# A nanobody against a Halomarina UPF0058 family protein

Target, a UPF0058 family protein from Halomarina: MRKRELVHVHALLARIRWYADDRGDLPADALDEYDALGVAPTAVYRSKQAHEEAVITLTESLASAVEDTEPTDERSPSHDDQAASAQGD

Starting nanobody, numbered sequentially along the chain: EVQLVESGGGLVQPGGSLRLSCAASGRTSSIDYMGWFRQAPGKGRELVASILLIIDGTYYPDSVEGRFTISRDNAKRMVYLQMNSLRAEDTAVYYCAAATLSSDDDEYDYWGQGTQVTVSS

In silico complex, binder last:
Amino acid sequence: MRKRELVHVHALLARIRWYADDRGDLPADALDEYDALGVAPTAVYRSKQAHEEAVITLTESLASAVEDTEPTDERSPSHDDQAASAQGD
Amino acid sequence: EVQLVESGGGLVQPGGSLRLSCAASGRTSSIDYMGWFRQAPGKGRELVASILLIIDGTYYPDSVEGRFTISRDNAKRMVYLQMNSLRAEDTAVYYCAAATLSSDDDEYDYWGQGTQVTVSS
Repeated sequence: MRKRELVHVHALLARIRWYADDRGDLPADALDEYDALGVAPTAVYRSKQAHEEAVITLTESLASAVEDTEPTDERSPSHDDQAASAQGD
Repeated sequence: EVQLVESGGGLVQPGGSLRLSCAASGRTSSIDYMGWFRQAPGKGRELVASILLIIDGTYYPDSVEGRFTISRDNAKRMVYLQMNSLRAEDTAVYYCAAATLSSDDDEYDYWGQGTQVTVSS
């Protein structure tokens, strides 16, 4: 994948993150690993590999947050969901 | 094939405001990033604002946080830098730059000629 395409994917994921965060759909520490990388989609000076790592990490963090969110309006523990984005979809 | 022309620089007192403009022409549809850099005498070039056009995502370093704002016109051919609460250390030549990401290198490809901003009492 070219750097341009990685940056566009990174930007899309960051928009999804902001939307989910704005709705209160993310646990408080959901993005700690992503944030620790220090690579935002706006960081043009960062390498293709840095953006790739950021994309992978952000994708995994968002996927985990969605799996933990129950469709029943509760912030229930999601141990009984067994890895699918479960009954909430 | 992209040309950038800055305007709006000048002399301003500390605490004052200026608005810089950057007119882009040519093959502007391939531009992914636009940004403002500055270079003070004897220092390297420093990014002070950038915008990722696909999402209008903005970035500012701590040195200008809350004081500078990058924006673009609806026609998508103009980019602005609103500079507020100016300080003497903001004195520099300001450059508009654009990046197309046509290679995996991560440099801005196109640059304007620069506009001088001087903050002095």

All structures and binding effects described here are computed predictions, not measurements.

## The CDR3 and CDR2 loops

Step 1 combines Leu101Trp, Asp104Thr and Asp106Ser in the binder's CDR3, and the variant is predicted to bind more weakly than the starting design. Originally, Leu101 rests against target Arg4 and Val7, Asp104 forms a salt bridge with target Lys48, and Asp106 lies against target Tyr45. The variant has no reliable pose. Added bulk or lost negative charge could be responsible, and the parent stays.

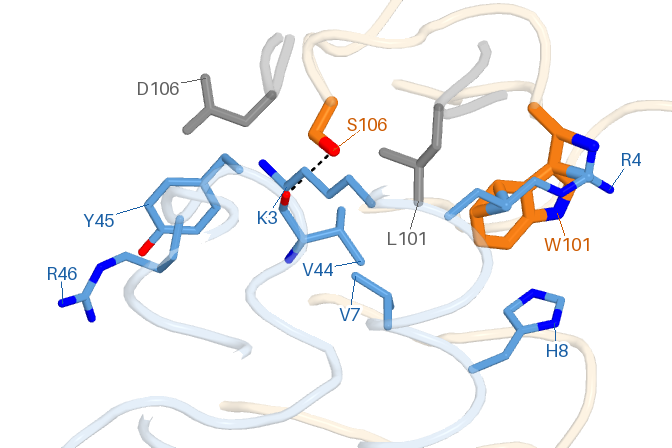
Leu101Trp and Asp106Ser near target Lys3, Arg4, Val7 and Tyr45, with old side chains gray, new ones orange and target residues blue. Dashes in these pictures mark polar contacts in a single prediction; the text follows the consensus of the predictions, so the two can differ.

Step 2 pairs Gly57Phe in CDR2 with Asp105Tyr in CDR3, and the result is predicted to bind more tightly. Gly57 only grazes target Thr42, whereas Phe57 covers target Ala14, Pro41 and Thr42. Asp105 hardly reaches target Lys3, whereas Tyr105 leans on target Ser47. Both rings plausibly bury unused surface, though their contributions cannot be separated. Elsewhere, binder Asp32 loses its hydrogen bond to target His8. This becomes the parent.

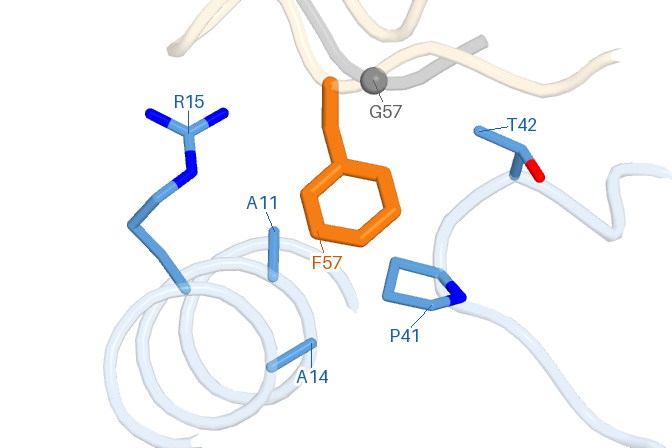
Gly57Phe with target Ala11, Ala14, Arg15, Pro41 and Thr42.

## Around target residues 41 to 47

With Tyr33Ser in CDR1, step 3 is predicted to bind much more weakly. The parent's Tyr33 sits against target Thr42 and Val44 and hydrogen-bonds to the backbone of target Pro41. The serine variant cannot be placed with confidence. A small polar side chain probably covers the greasy Val44 poorly, and the mutation is dropped.

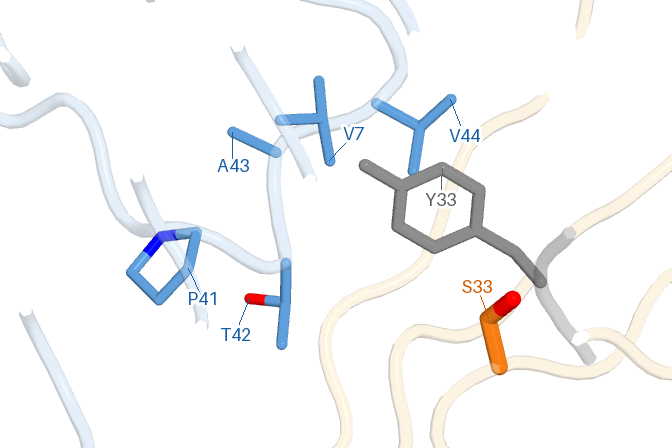
Tyr33Ser with target Val7, Pro41, Thr42 and Val44.

Step 4 introduces Asp56Ser and Thr58Ile in CDR2 and Glu107Asn in CDR3, giving a variant predicted to bind more weakly. Ser56 gains a backbone hydrogen bond to target Arg15, but Ile58 finds no lasting partner, and Asn107 only brushes target Tyr45, where Glu107 sits snugly. The pose also shifts. Removing acidic groups near a basic surface may contribute, and none of the mutations is kept.

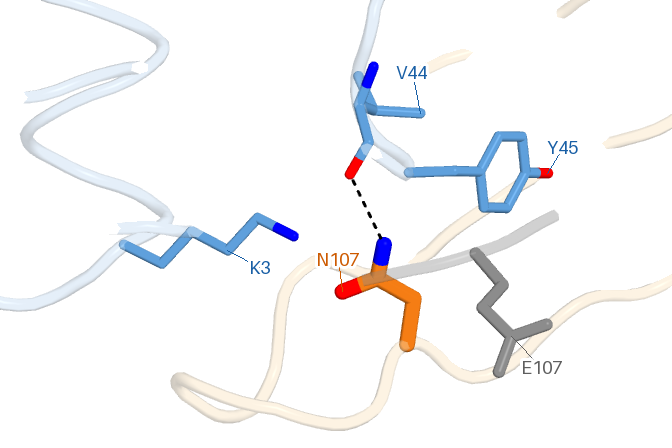
Glu107Asn with target Lys3, Val44 and Tyr45, the old binder overlaid on the new pose.

Phe57Ala, Leu101Val and Tyr105Asp make up step 5, which is predicted to bind far more weakly. Each shortens a side chain that touches the target: Phe57 at Ala14, Pro41 and Thr42, Leu101 at Lys3, Arg4 and Val7, and Tyr105 at Ser47. No dependable pose emerges, perhaps because so much packing surface goes at once. The parent stands.

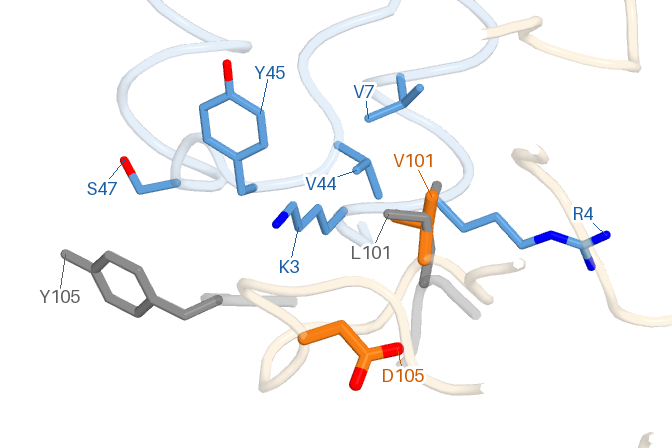
Leu101Val and Tyr105Asp with target Lys3, Arg4, Val7, Tyr45 and Ser47.

Step 6 tries Leu101Phe with Tyr108Glu in CDR3, and this pair too is predicted to bind much more weakly. In the parent, Leu101 fits against the target helix at Arg4 and Val7, while Tyr108 covers target Val44 and Tyr45. The variant's position is uncertain. A rigid ring may not fit the leucine's space, and glutamate is a poor partner for a hydrophobic patch. Both are discarded.

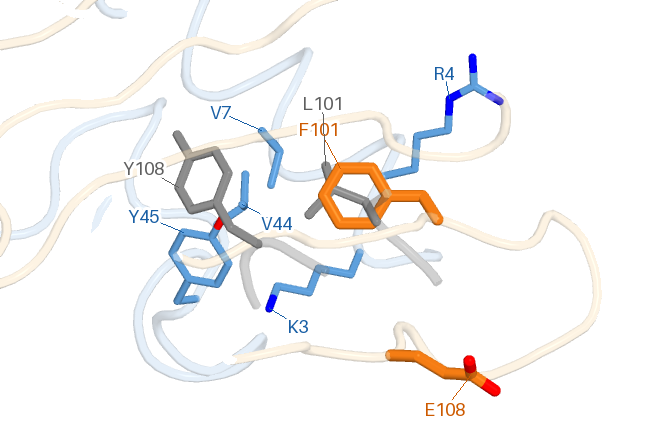
Leu101Phe and Tyr108Glu with target Lys3, Arg4, Val7, Val44 and Tyr45.

In step 7, Tyr33Phe, Asp104Thr and Tyr105Asp yield a design predicted to bind far more weakly. They remove the hydroxyl available to target Pro41, the carboxylate beside target Lys48 and the ring against target Ser47. With no trustworthy pose and several changes, the cause stays open, and the parent is retained.

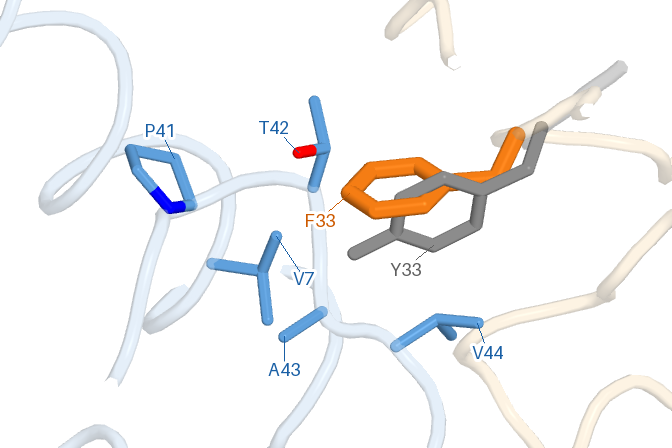
Tyr33Phe with target Val7, Pro41, Thr42 and Val44.

Step 8 makes Tyr108Ala alone, and the variant is predicted to bind much more weakly. A methyl group replaces the ring that covers target Val44 and Tyr45, and no clear binding pose remains. This single mutation suggests that the patch needs a large side chain, which could also account for step 6. Tyr108 stays.

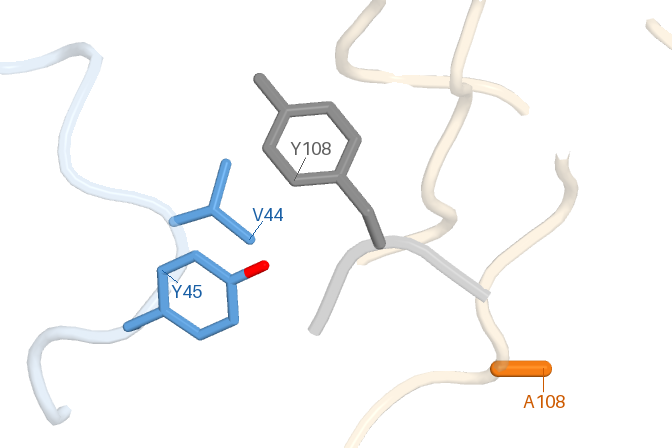
Tyr108Ala with target Val44 and Tyr45, the variant overlaid on the earlier design's pose.

## Along the target helix, Lys3 to Arg15

For step 9, Leu52Asn in CDR2 joins Asp106Asn, and the pair is predicted to bind far more weakly. The parent's Leu52 nestles against target Val7 and Pro41, and its Asp106 forms a salt bridge with target Lys3. An amide suits neither job, being polar at one site and uncharged at the other. That explanation is an inference, since the variant has no reliable pose. Neither mutation goes forward.

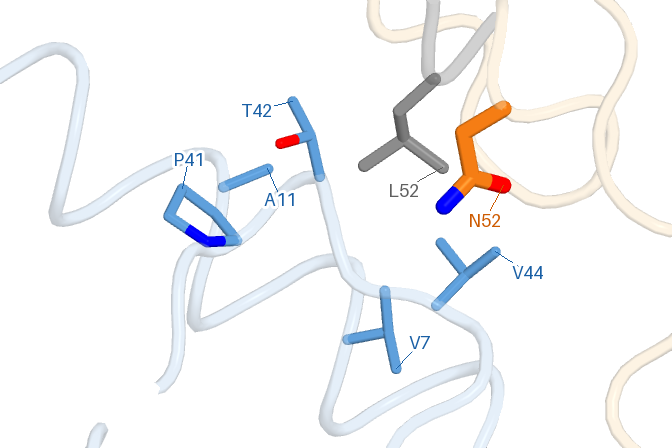
Leu52Asn with target Val7, Ala11, Pro41, Thr42 and Val44.

Step 10 combines Tyr33Phe with Asp106Leu and is likewise predicted to bind much more weakly. Phenylalanine has no hydroxyl to offer target Pro41, and leucine cannot pair with the charge of target Lys3. The complex cannot be modelled confidently. As in step 7, Phe33 arrives with another change, so its own effect is unknown. The parent is unchanged.

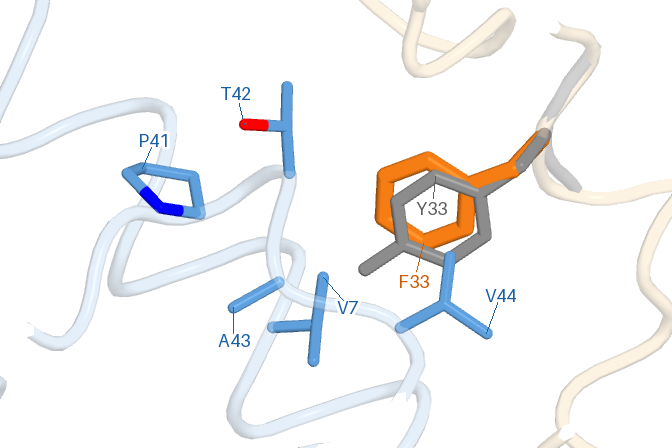
Tyr33Phe with target Pro41, Thr42 and Val44, the variant overlaid on the earlier design's pose.

Ile55Leu in CDR2 is step 11, and the variant is predicted to bind more tightly. Both side chains lie against target Ala11 and Arg15, and both residues make a backbone hydrogen bond to Arg15. Nearby, binder Phe57 trades contact with target Pro41 for Arg15. Moving the side-chain branch outward may let the loop settle better on the helix, though the contacts alone hardly explain the gain. This is the new parent.

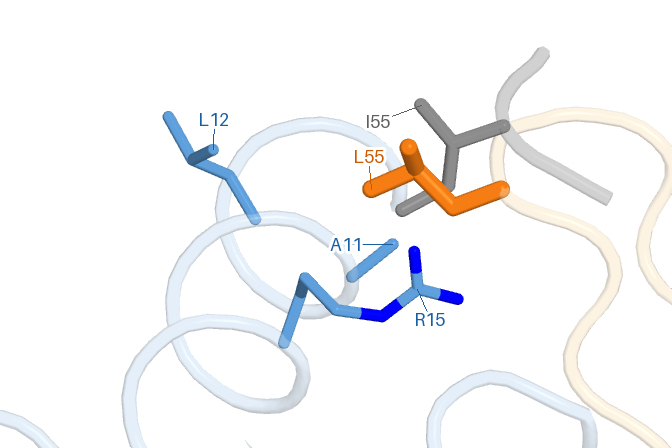
Ile55Leu with target Ala11, Leu12 and Arg15.

Step 12 makes Asp32Glu in CDR1 together with Asp106Gly, for a design predicted to bind far more weakly. In the parent, these aspartates form salt bridges with target Arg4 and Lys3, respectively. Glutamate keeps the charge but extends its reach, while glycine removes the side chain. No convincing pose is found to tell these effects apart, and both mutations are dropped.

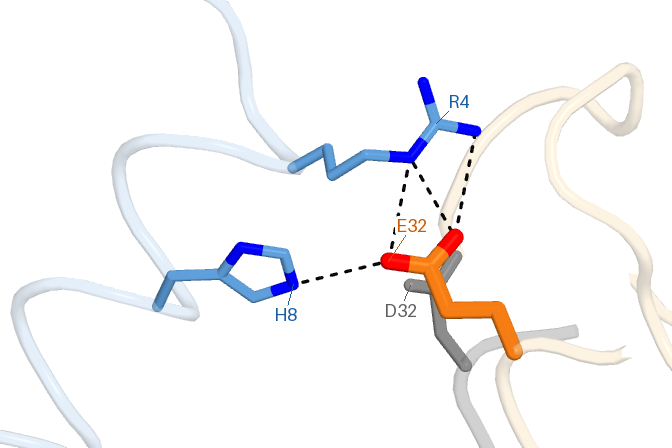
Asp32Glu with target Arg4 and His8.

## CDR1 and the middle of CDR3

With Tyr33Val, step 13 is predicted to bind about as tightly as the parent. Val33 keeps the contact with target Val44 but gives up Thr42 and the hydrogen bond to Pro41. Meanwhile, binder Phe57 regains target Pro41 and Leu101 reaches target Val44. Set beside serine in step 3, this suggests that nonpolar cover matters more than the hydrogen bond. The parent keeps Tyr33.

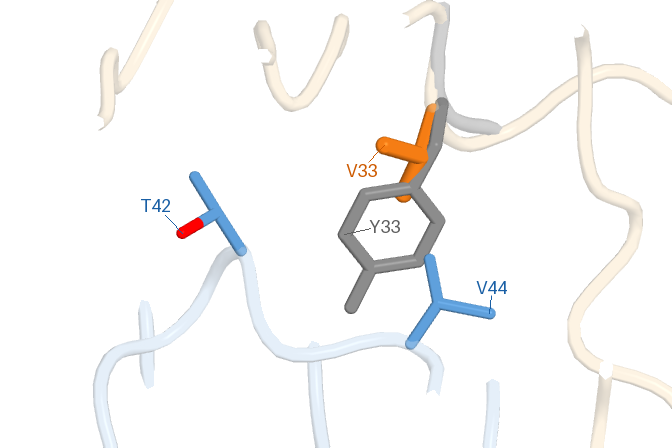
Tyr33Val with target Thr42 and Val44, the old binder overlaid on the new pose.

Step 14 changes only Ser103Gly in CDR3, and the variant is predicted to bind more weakly. Serine and glycine alike just skim target Lys3, while binder Ala99 loses contact with target Val44. Glycine may loosen the loop, but the local contacts offer no explanation. The parent stays.

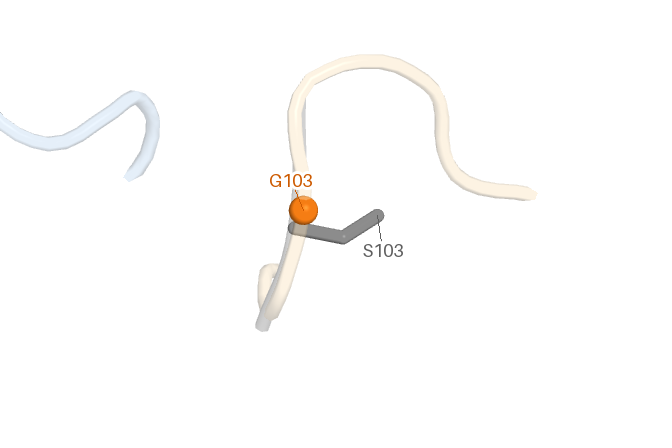
Ser103Gly, with no target residue close enough to be drawn.

Step 15 brings together Ser30Asp and Asp32Met in CDR1 and Ser102Glu in CDR3, and it is predicted to bind much more weakly. Neither serine has a steady target partner in the parent, whereas Asp32 pairs with target Arg4. Methionine cannot make that salt bridge, so it is the likeliest cause, although the variant has no secure pose to inspect. The set is discarded.

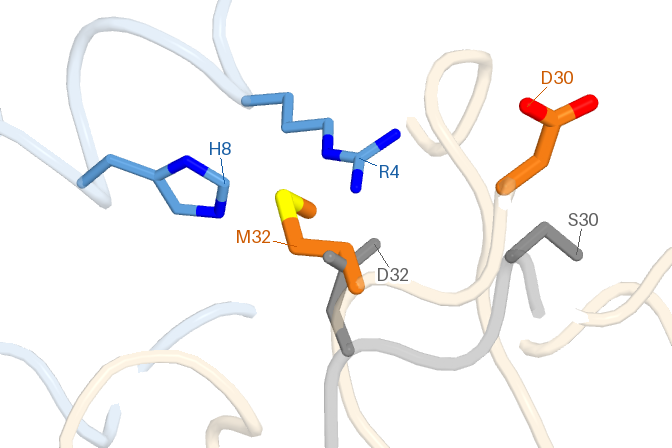
Asp32Met and Ser30Asp with target Arg4 and His8.

Step 16 combines Tyr33Val, Ser102Glu and Ser103Gly, and the design is predicted to bind more tightly. Val33 again touches only target Val44, and neither Glu102 nor Gly103 holds a steady contact. Elsewhere, binder Asp32 recovers its hydrogen bond to target His8, framework Phe37 meets target Tyr45, and Leu52 reaches target Thr42, while Asp104 loses a backbone hydrogen bond to target Lys48.

Since neither Val33 nor Gly103 helps alone, the gain seems to require Glu102 or the combination, perhaps through loop shape or long-range attraction to the basic target surface. All three mutations pass into the new parent.

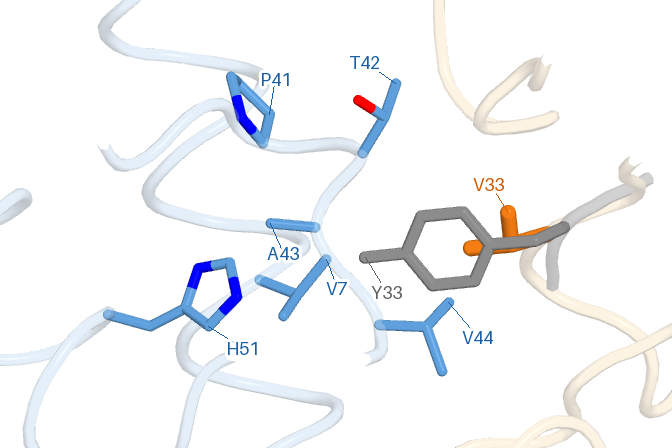
Tyr33Val with target Val7, Pro41, Thr42 and Val44.

In step 17, Leu101Ile and Tyr105His give a variant predicted to bind far more weakly. Ile101 keeps leucine's contacts with target Arg4, Val7 and Val44 and adds Lys3. His105, however, loses the backbone hydrogen bond that Tyr105 makes to target Lys3, and only grazes target Tyr45. The pose shifts, and binder Asp32 loses its packing on target Arg4 and its bond to His8. Local gains can thus accompany losses across the interface, and the parent is kept.

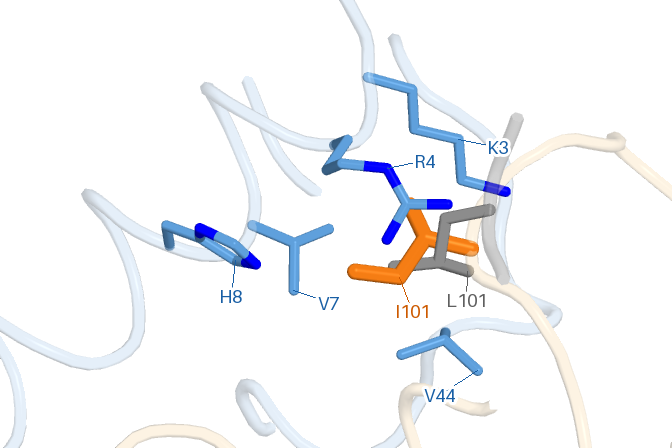
Leu101Ile with target Lys3, Arg4, Val7, His8 and Val44.

## The whole interface

The best design comes from step 16 and carries Tyr33Val, Ile55Leu, Gly57Phe, Ser102Glu, Ser103Gly and Asp105Tyr. It has a confidently modelled interface and is predicted to bind much more tightly than the starting nanobody.

Final sequence: EVQLVESGGGLVQPGGSLRLSCAASGRTSSIDVMGWFRQAPGKGRELVASILLILDFTYYPDSVEGRFTISRDNAKRMVYLQMNSLRAEDTAVYYCAAATLEGDYDEYDYWGQGTQVTVSS

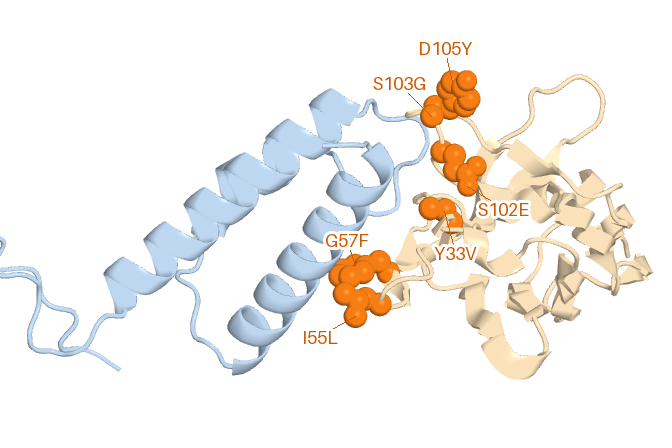
The final complex, with the target pale blue, the binder pale orange and the side chains that differ from the start as orange spheres.

The predictions favor acidic side chains facing the target's basic residues: binder Asp32 at Arg4, Asp104 at Lys48 and Asp106 at Lys3. They also favor nonpolar cover along the target helix, with binder Leu52 and Leu101 at Val7, and Leu55 and Phe57 around Ala11 and Arg15. At target Val44 and Tyr45, the large ring of binder Tyr108 appears essential, while position 33 accepts tyrosine or valine. Tyr105, and Glu102 with Gly103, are favored in the combinations that introduce them.

The clearest changes to avoid are serine at binder position 33, alanine at 108, and glycine at 103 on its own. Every replacement of Leu101 or of the interface aspartates 32, 104 and 106 is also predicted to weaken binding, but each comes with other mutations, so the case for keeping any one of them is less direct.